Antibody Fv variants against a plasmid stabilization system protein

The site on this plasmid stabilization system protein posed a mixed chemical problem. Its largely helical surface placed aromatic and aliphatic side chains among many acidic groups and a few arginines, so a binder had to cover nonpolar patches without leaving nearby charges buried and unpaired. Every effect on binding described here, like every structure, was predicted by computation and not measured.

Target: MTGYDFHPEARFDLDEIWEFIRADNLDAADRMIAEILSRIRALVPFPGQGHRRPDLTSRPLRFILVREYLIAYAPDEKPLWVVAVMHGRRSPRVMAAILRSREGRA

Starting Fv: VH: QVQLVQSGAEVKKPGASVKVSCKASGYSDIIIFLHWVRQAPGQGLEWMGYIMPWLDGTKYNEKFKGKATMTSDTSASTAYMELSSLRSDDTAVYYCARFVRGGKTFAYWGQGTTVTVSS VL: DIVMTQSPSTLSASVGDRVTITCKASQSIDKKLAWYQQKPGKAPKLLISDATSLQSGVPSRFSGSGSGTEFTLTISSLQPDDFATYFCQQTLDFLLTFGQGTKLEIK

Computed backbone of the complex, before any changes:
């Protein structure tokens, strides 16, 4: 309906981010989630705007950065498929492992 | 911290429906992310699905699609689960539950709602 | 689906006994396993996360071990409060599944 959807684990990623920020500031947690969702929504008409990360995956995924958070998505899927929302300071090795564990639309 | 308070026990006849509520407190009124778990008498735990209306997310265990309908009232911090076309094998305790941060483990549980279906 | 199988289904033991409950996963789940205790009429209580990590307030006589497909919950010296049903749960997959439970009864 909105033109995008999430891997189930990506929804859990968002809940984890919210819980982490909420510990210090509930309003900041809500704003961060709203900002992430706004940026994802903006991808729907222009799905190619993210960049590739061949160091992380050979899959046809693209990435955008929203503050400290890296959003991995499949631009060619209909609806647009968000695979992960990860803290950008995680090691590339950890991020690659996360992406491998989330193959498919499960 | 998080408290989950469920509606009271229900006794129903086969073919009826029931709507169980789970009110969350101590958790943000803006975000609901709650799971439903059932336990038939003398049996184990069975995950039914979750509702996360903030992210337009509702996920059902395939076993319960068509049987259960999960909804929410975000302004009341309340989740609902409706069971339709009740049968005697729907007799169970129904729990709402919430993950602890950083895992898929349930640290917060409602007290359970017993639904009894008998003729 | 990841099937979780517990053994034994029922265990009879006396206060002071050392008991071990086993949980098997139908595929490797690394250390993504939780243990719960449930007493009659009560909601489950989380004991252990990530196969080995004891939750705050859980007595040290409880311990967990294992990885991959086989896991154990051990109670080193049974207390009267420990007679309950125990469940394992895999935490790897979003389609959450539980073991069928192990009822620990007084002998």
């Amino acid at each position: 309906m909105t033109g995008y959807d999430f891997h189930p684990e990506a929804r859990f990623d968002l809940d984890e981010i919210w819980e982490f920020i909420r510990a210090d500031n509930l309003d900041a947690a809500d704003r961060m989630i709203a900002e992430i969702l706004s940026r994802i929504r903006a991808l729907v008409p222009f799905p190619g705007q993210g960049h590739r990360r061949p160091d992380l995956t050979s899959r046809p995924l693209r990435f955008i950065l929203v503050r400290e958070y890296l959003i991995a998505y499949a631009p060619d899927e209909k609806p647009l498929w968000v695979v992960a929302v990860m803290h950008g300071r995680r090691s590339p090795r950890v991020m690659a492992a996360i992406l491998r564990s989330r193959e498919g639309r499960a | 911290q998080v408290q989950l308070v469920q509606s009271g026990a229900e006794v129903k006849k086969p073919g009826a429906s029931v709507k169980v509520s789970c009110k969350a407190s101590g958790y943000s009124d803006i975000i609901i992310f709650l799971h439903w778990v059932r336990q038939a008498p003398g049996q184990g735990l069975e995950w039914m699905g979750y509702i996360m209306p903030w992210l337009d997310g509702t996920k059902y265990n395939e076993k319960f699609k068509g049987k259960a309908t999960m909804t929410s009232d975000t302004s009341a911090s309340t989740a609902y689960m409706e069971l339709s076309s009740l049968r005697s094998d729907d007799t169970a305790v129904y729990y709402c539950a919430r993950f602890v941060r950083g895992g898929k483990t349930f640290a917060y549980w409602g007290q359970g709602t017993t639904v009894t279906v008998s003729s | 689906d990841i099937v979780m199988t517990q053994s034994p289904s029922t265990l009879s033991a006396s206060v002071g006994d050392r008991v071990t409950i086993t949980c098997k996963a139908s595929q490797s789940i690394d250390k993504k396993l939780a243990w719960y205790q449930q007493k009659p009429g009560k909601a489950p209580k989380l004991l252990i996360s990530d196969a080995t990590s004891l939750q705050s307030g859980v007595p040290s006589r409880f311990s967990g071990s294992g990885s991959g497909t086989e896991f154990t919950l051990t109670i080193s010296s049974l207390q009267p409060d420990d007679f309950a049903t125990y469940f394992c749960q895999q935490t790897l997959d979003f389609l959450l599944t539980f073991g069928q439970g192990t009822k620990l009864e007084i002998k």

Binder residues carry the prefix H: (heavy chain) or L: (light chain), and target residues carry none. Numbering is sequential along each chain. Each mutant was made from, and compared with, the best design up to that point, called the template.

(1) H:I31L + H:F33L was predicted to improve binding and became the template. Both CDR-H1 positions kept their partners, H:Leu31 lying against Trp18 and H:Leu33 against Phe12 and Asp15. H:His35 also reached Phe12, while H:Leu55 lost Leu14. Replacing a rigid ring with a smaller leucine may have let Phe12 settle closer to the heavy chain, although neither mutation was tested alone.

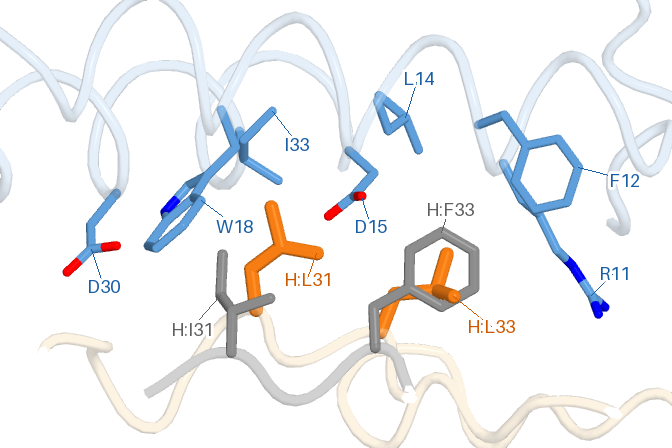
H:I31L + H:F33L near Phe12, Asp15 and Trp18, with old side chains in gray, new ones in orange and target residues in blue. In every panel, a dashed line is a polar contact in that particular model; some don't hold up in repeat predictions, and the text doesn't count them.

(2) With H:Y27F + H:M52N, predicted affinity fell sharply. In the template, H:Tyr27 of CDR-H1 had rested on Trp18 and Glu19, and H:Met52 of CDR-H2 on Arg11. The mutant could not be placed reliably on the target, so no contacts showed whether the missing hydroxyl or the short, polar replacement for methionine mattered more.

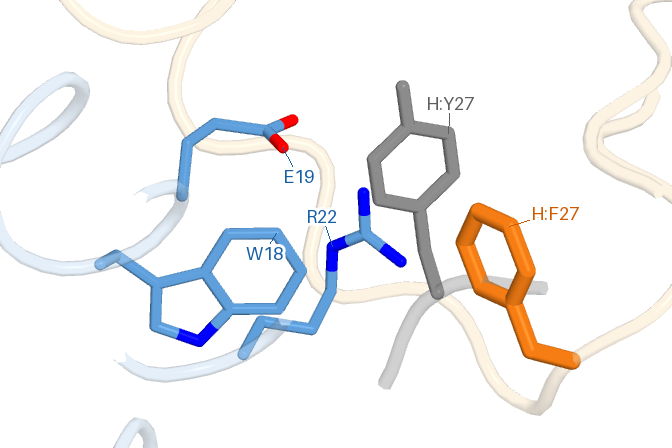
H:Y27F, overlaid on the template pose, beside Trp18, Glu19 and Arg22.

(3) H:Y50E + H:R98Y was predicted to bind far more weakly and gave no dependable complex. H:Tyr50 of CDR-H2 had contacted Arg11 and Phe12, and H:Arg98 of CDR-H3 had formed salt bridges with Asp15 and Glu19. Removing that cation while adding an anion probably suited this acidic helix poorly.

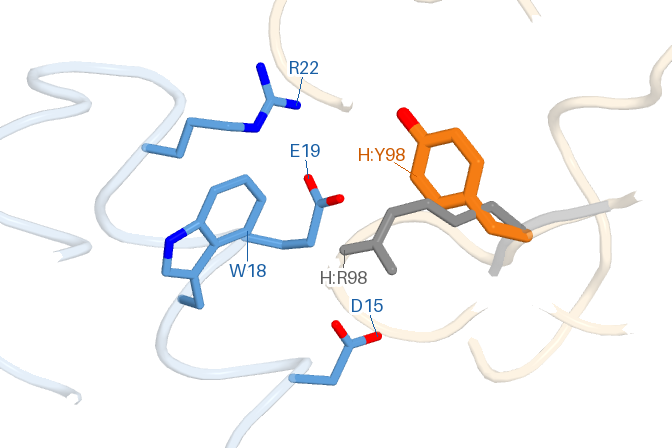
H:R98Y, overlaid on the template pose, among Asp15, Trp18, Glu19 and Arg22.

(4) Computed binding went down steeply for H:L31E + L:D93F, and the binding mode was left uncertain. H:Leu31 had lain against Trp18, whereas L:Asp93 of CDR-L3 had made no consistent contact. A carboxylate beside Trp18 could have been costly to desolvate, but an effect of the light-chain mutation could not be excluded.

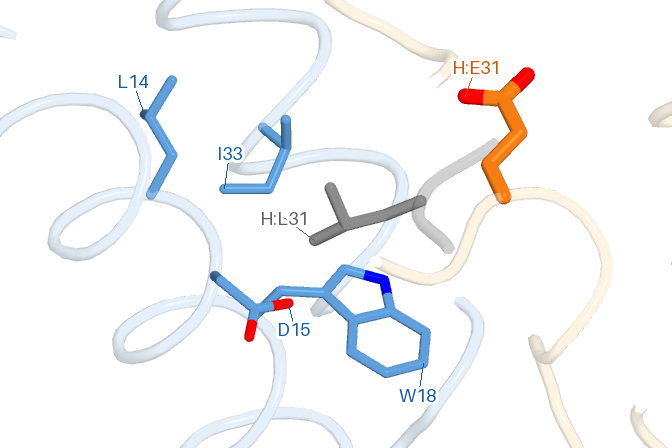
H:L31E, overlaid on the template pose, near Leu14, Asp15, Trp18 and Ile33.

(5) With H:W54V + H:G57Y, predicted affinity rose sharply, and both CDR-H2 mutations were carried forward. Valine kept the contacts that tryptophan had made with Ile33 and Leu37, and H:Tyr57 lay against Arg11, which glycine had only grazed. H:Met52 gained Leu14 and H:Tyr108 formed a hydrogen bond to Glu19, although H:Arg98 lost its packing against Glu19. A compact side chain apparently sufficed for the aliphatic patch, while a ring offered a broad face to the arginine. The two contributions were not separated.

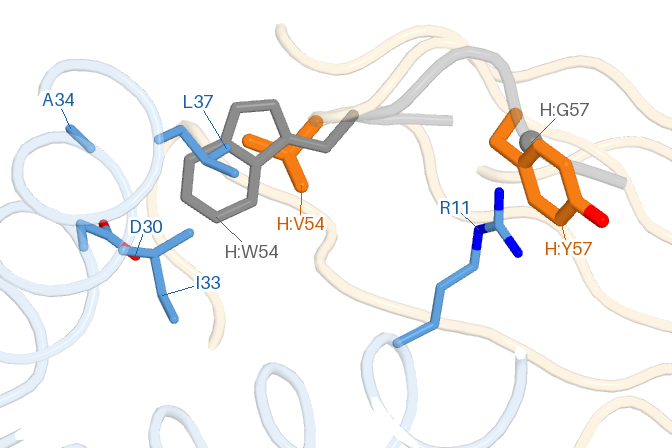
H:W54V + H:G57Y with Arg11, Ile33 and Leu37.

(6) H:Y27W + H:G102I was predicted to impair binding severely. H:Trp27 stayed on Trp18, and H:Ile102 of CDR-H3 covered Glu16, Glu19 and Phe20, where glycine had merely brushed Glu16. H:Arg101 gained a salt bridge to Glu16, but H:Ile32 lost Ile33, H:Tyr50 lost Arg11 and H:Met52 lost Leu14. A hydrophobic group over carboxylates, or a loop deprived of glycine's flexibility, may have cost more than the added contacts returned.

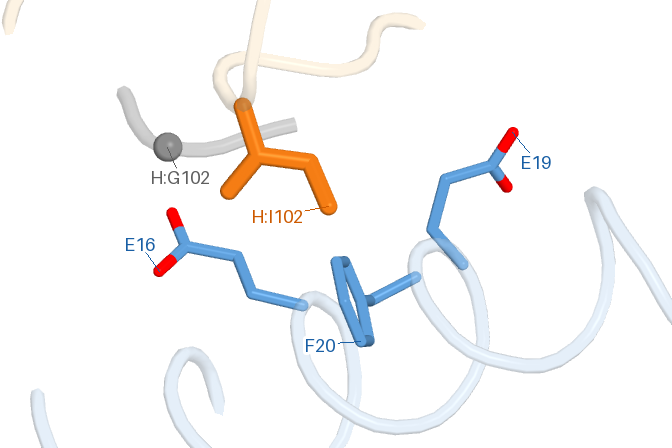
H:G102I beside Glu16, Glu19 and Phe20.

(7) For H:L33K + L:F94H, the modelled interface deteriorated greatly. H:Lys33 kept the leucine's partners and added a salt bridge to Asp15. In CDR-L3, L:His94 retained Phe12 and hydrogen-bonded to Glu9, but gave up Pro8 and Ala106. The Fv shifted on the target, and H:Ile32, H:Tyr50 and H:Met52 each lost a partner. The new polar bonds seemingly did not repay the loss of nonpolar surroundings for Phe12.

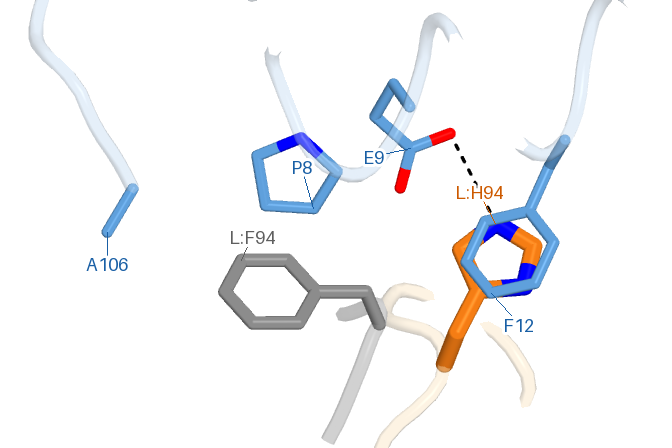
L:F94H with Pro8, Glu9, Phe12 and Ala106.

(8) The H:I30K + H:Y57D mutant was predicted to bind more weakly. H:Lys30 of CDR-H1 lay against Asp30, as isoleucine had, without forming a salt bridge. H:Asp57 did form one with Arg11, while the hydrogen bond from H:Tyr108 to Glu19 disappeared. Charged groups must shed water to pair, which may explain why complementary charges did not improve on the uncharged side chains.

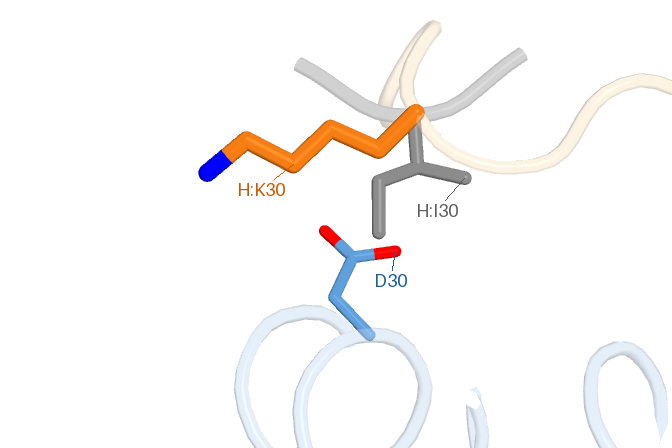
H:I30K next to Asp30.

(9) Predicted affinity fell with H:S28Y + L:F94I. H:Ser28 of CDR-H1 had contacted Leu26 and hydrogen-bonded to Asp30, whereas tyrosine only skimmed Leu26. L:Ile94 held Pro8 and Phe12 but not Ala106, and H:Tyr50 lost Arg11. Either the lost hydrogen bond or the shorter reach of isoleucine could have been responsible.

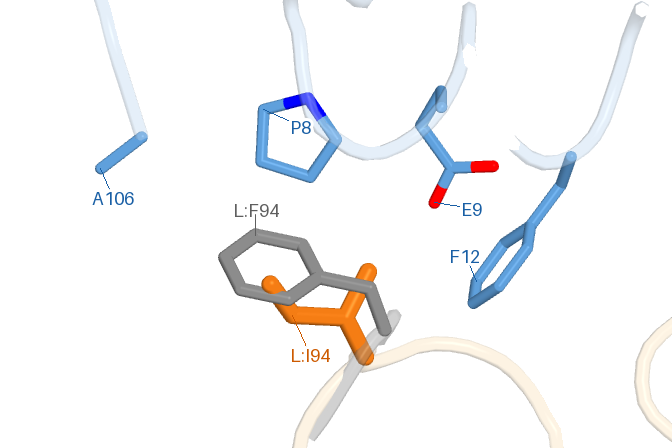
L:F94I among Pro8, Glu9, Phe12 and Ala106.

(10) H:Y27A + L:F94P was predicted to impair binding. H:Ala27 no longer reached Trp18, and L:Pro94 kept Phe12 but neither Pro8 nor Ala106. Among other rearrangements, H:Arg98 gained Trp18 and H:Phe99 lost Phe12. Both smaller side chains probably left nonpolar target surface less well covered.

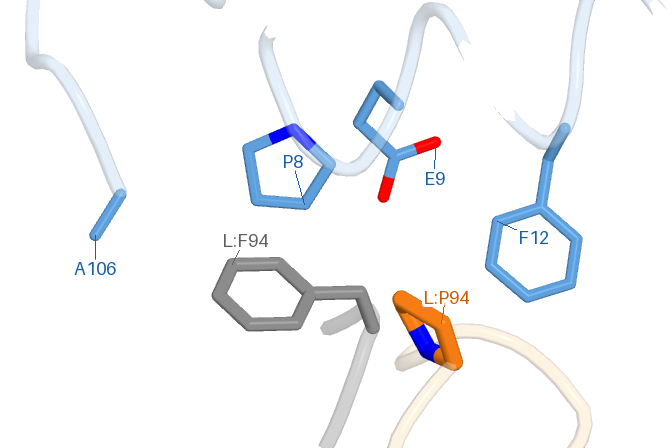
L:F94P near Pro8, Glu9, Phe12 and Ala106.

(11) Computed binding went down with H:Y57D + H:K104R. In CDR-H3, H:Arg104 reproduced the lysine's salt bridge to Glu9 and its contact with Phe12. As in mutant 8, H:Asp57 paired with Arg11 and H:Tyr108 lost its bond to Glu19. The recurrence suggested that a ring served Arg11 better than a carboxylate did, although aspartate was not tested alone.

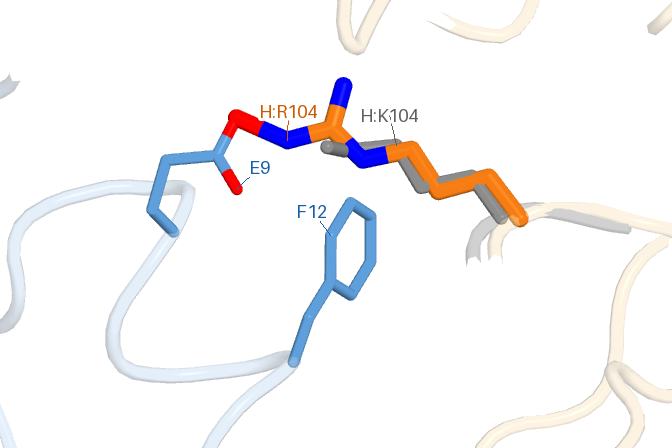
H:K104R beside Glu9 and Phe12.

(12) With H:G26S + H:D29L, the modelled interface deteriorated. Both CDR-H1 residues had made only glancing contacts, and H:Ser26 remained peripheral. H:Leu29 reached Trp18, as did H:Ser28 and H:Arg98, but H:Tyr27 lost Trp18, H:Ser28 lost Leu26 and H:Ile30 lost Asp30. The loop appeared to have rearranged, exchanging established contacts for less useful ones.

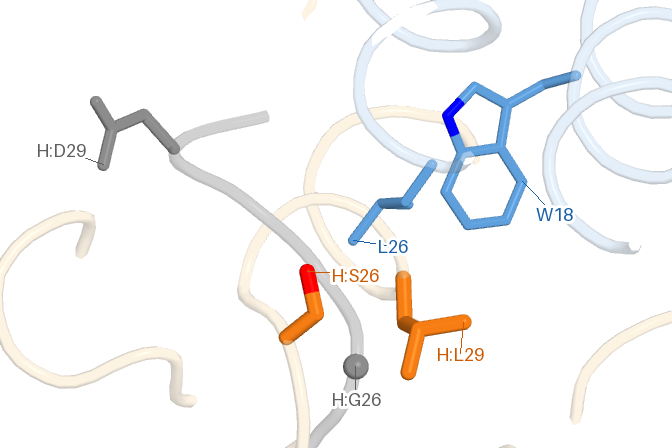
H:G26S + H:D29L near Trp18 and Leu26, with the template overlaid on the mutant pose.

(13) H:Y27L + H:Y57F was predicted to bind more tightly and became the template. H:Leu27 lay against Trp18 and H:Phe57 against Arg11, as the tyrosines had, so the contacts alone did not explain the gain. Each mutation removed a hydroxyl, possibly making the same packing cheaper to desolvate.

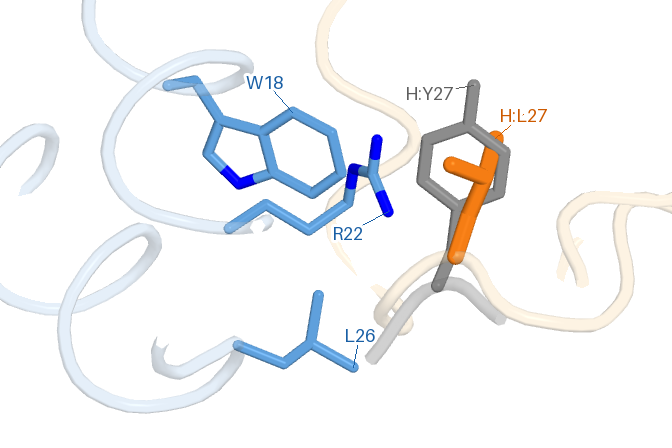
H:Y27L with Trp18, Arg22 and Leu26.

(14) For H:F57L + H:R101G, predicted affinity fell. H:Leu57 still met Arg11, but removing the H:Arg101 side chain from CDR-H3 abolished its contacts with Glu19 and Phe20. Arg11 gained a hydrogen bond from H:Tyr50 and lost its contact with H:Leu55. The cost could have come from uncovering Phe20, from losing the ring beside Arg11, or from both.

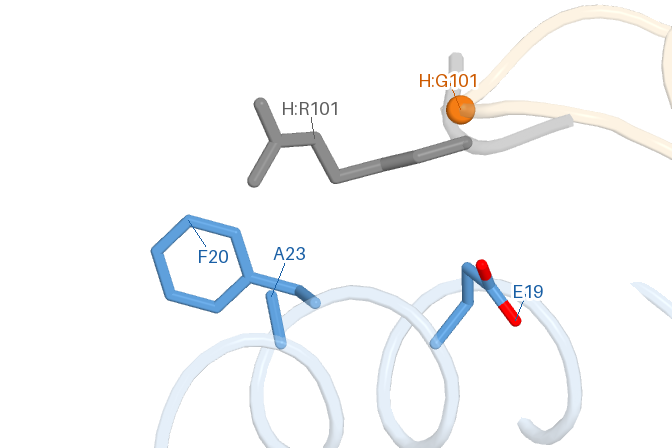
H:R101G near Glu19, Phe20 and Ala23.

(15) H:I32Y + H:Y108S was predicted to bind much more weakly. H:Tyr32 of CDR-H1 kept Trp18 and Ile33 and added a hydrogen bond to Asp30, while H:Ile30 lost its contact with that aspartate. In CDR-H3, H:Ser108 made no lasting contact, forfeiting the bond to Glu19. Serine was presumably too short to span the gap, and the new ring may have crowded CDR-H1.

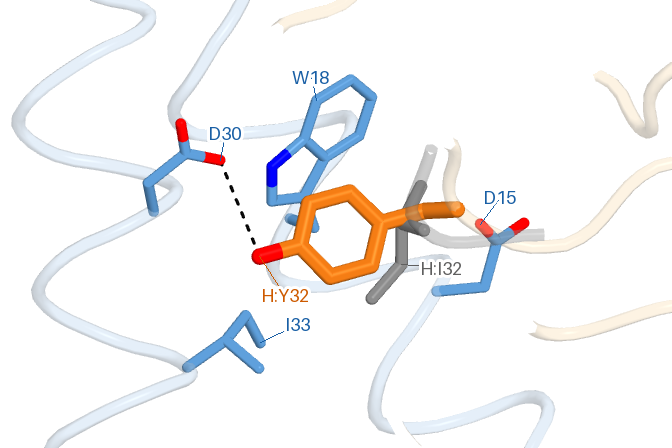
H:I32Y among Asp15, Trp18, Asp30 and Ile33.

(16) Computed binding went down sharply for H:L33Y + H:R101K, and no trustworthy placement emerged. H:Leu33 had contacted Phe12 and Asp15, and H:Arg101 had contacted Glu19 and Phe20. Because lysine preserved the charge, a bulky phenol beside Phe12 seemed the likelier cause, an inference consistent with mutant 1.

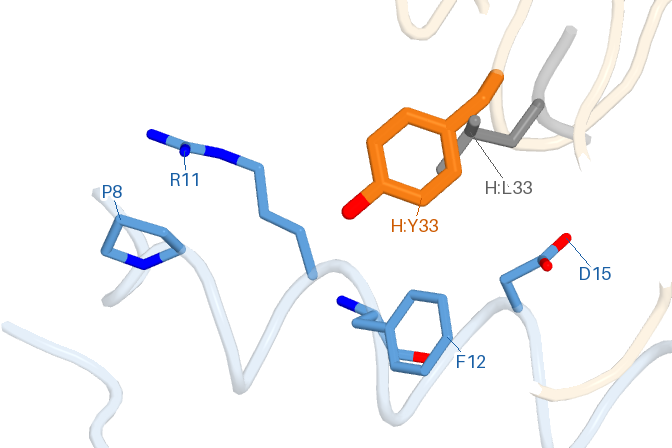
H:L33Y with Pro8, Arg11, Phe12 and Asp15.

(17) The modelled interface deteriorated markedly with H:F57W + H:G102N. H:Trp57 extended beyond Arg11 to Phe6 and Leu14, while H:Asn102 lacked even the glycine's faint contact with Glu16. Hydrogen bonds formed from the H:Leu33 backbone to Asp15 and from H:Tyr50 to Arg11, but H:Met52 lost Arg11 and H:Leu55 lost both Phe6 and Arg11. The indole may have displaced its neighbors, or CDR-H3 may have needed its glycine, as mutant 6 had suggested.

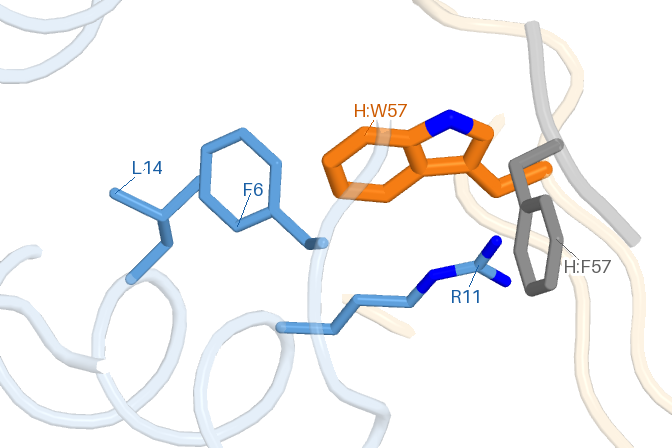
H:F57W beside Phe6, Arg11 and Leu14.

(18) H:F57D + H:F99E was predicted to impair binding greatly, and the complex could not be modelled with confidence. The mutations removed the rings that had met Arg11 and, from CDR-H3, Phe12. Lost packing and added negative charge facing an acidic surface were both plausible causes.

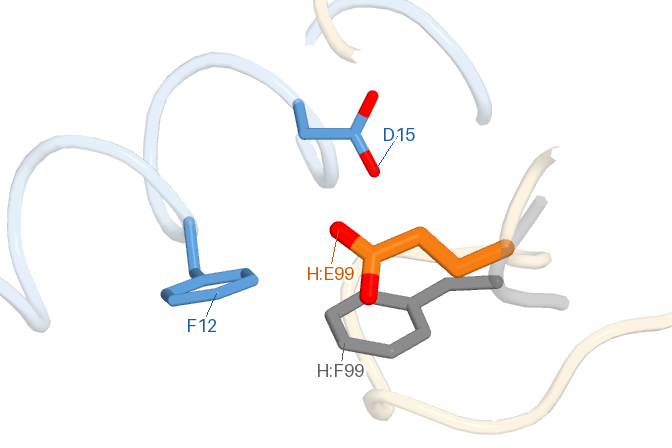
H:F99E next to Phe12 and Asp15.

The best design overall was mutant 13, which differed from the start by H:Y27L + H:I31L + H:F33L + H:W54V + H:G57F. It was predicted to bind far more tightly than the starting Fv, and its interface was modelled with confidence.

Final Fv: VH: QVQLVQSGAEVKKPGASVKVSCKASGLSDILILLHWVRQAPGQGLEWMGYIMPVLDFTKYNEKFKGKATMTSDTSASTAYMELSSLRSDDTAVYYCARFVRGGKTFAYWGQGTTVTVSS VL: DIVMTQSPSTLSASVGDRVTITCKASQSIDKKLAWYQQKPGKAPKLLISDATSLQSGVPSRFSGSGSGTEFTLTISSLQPDDFATYFCQQTLDFLLTFGQGTKLEIK

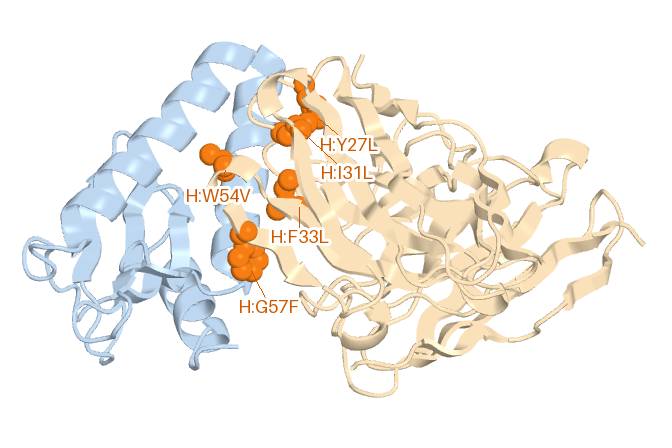
The whole final complex, with the target in pale blue, the binder in pale orange and side chains that differ from the start as orange spheres.

The predictions favored well-fitted, largely nonpolar cover for Phe12, Trp18 and the region around Arg11. Phe12 was enclosed by H:Leu33, H:His35, H:Tyr50, H:Phe99 and L:Phe94, whose ring also reached Pro8 and Ala106. Trp18 was met by the aliphatic H:Leu27, H:Ile30 and H:Ile32. Arg11 was best served by a phenyl ring at H:57 alongside H:Met52 and H:Leu55, and a compact valine at H:54 sufficed for Leu37.

Around these patches, the favored design paired H:Arg98 with Asp15 and Glu19 and H:Lys104 with Glu9, laid H:Arg101 across Glu19 and Phe20, and kept hydrogen bonds from H:Ser28 to Asp30 and from H:Tyr108 to Glu19. The predictions disfavored mutants that put charges in place of hydrophobic packing residues, even when a salt bridge formed. They also disfavored those with tyrosine at H:28, H:32 or H:33, tryptophan at H:27 or H:57, or a replacement for H:Gly102 or L:Phe94. Because the mutations came in pairs, each preference at a single position remained an inference.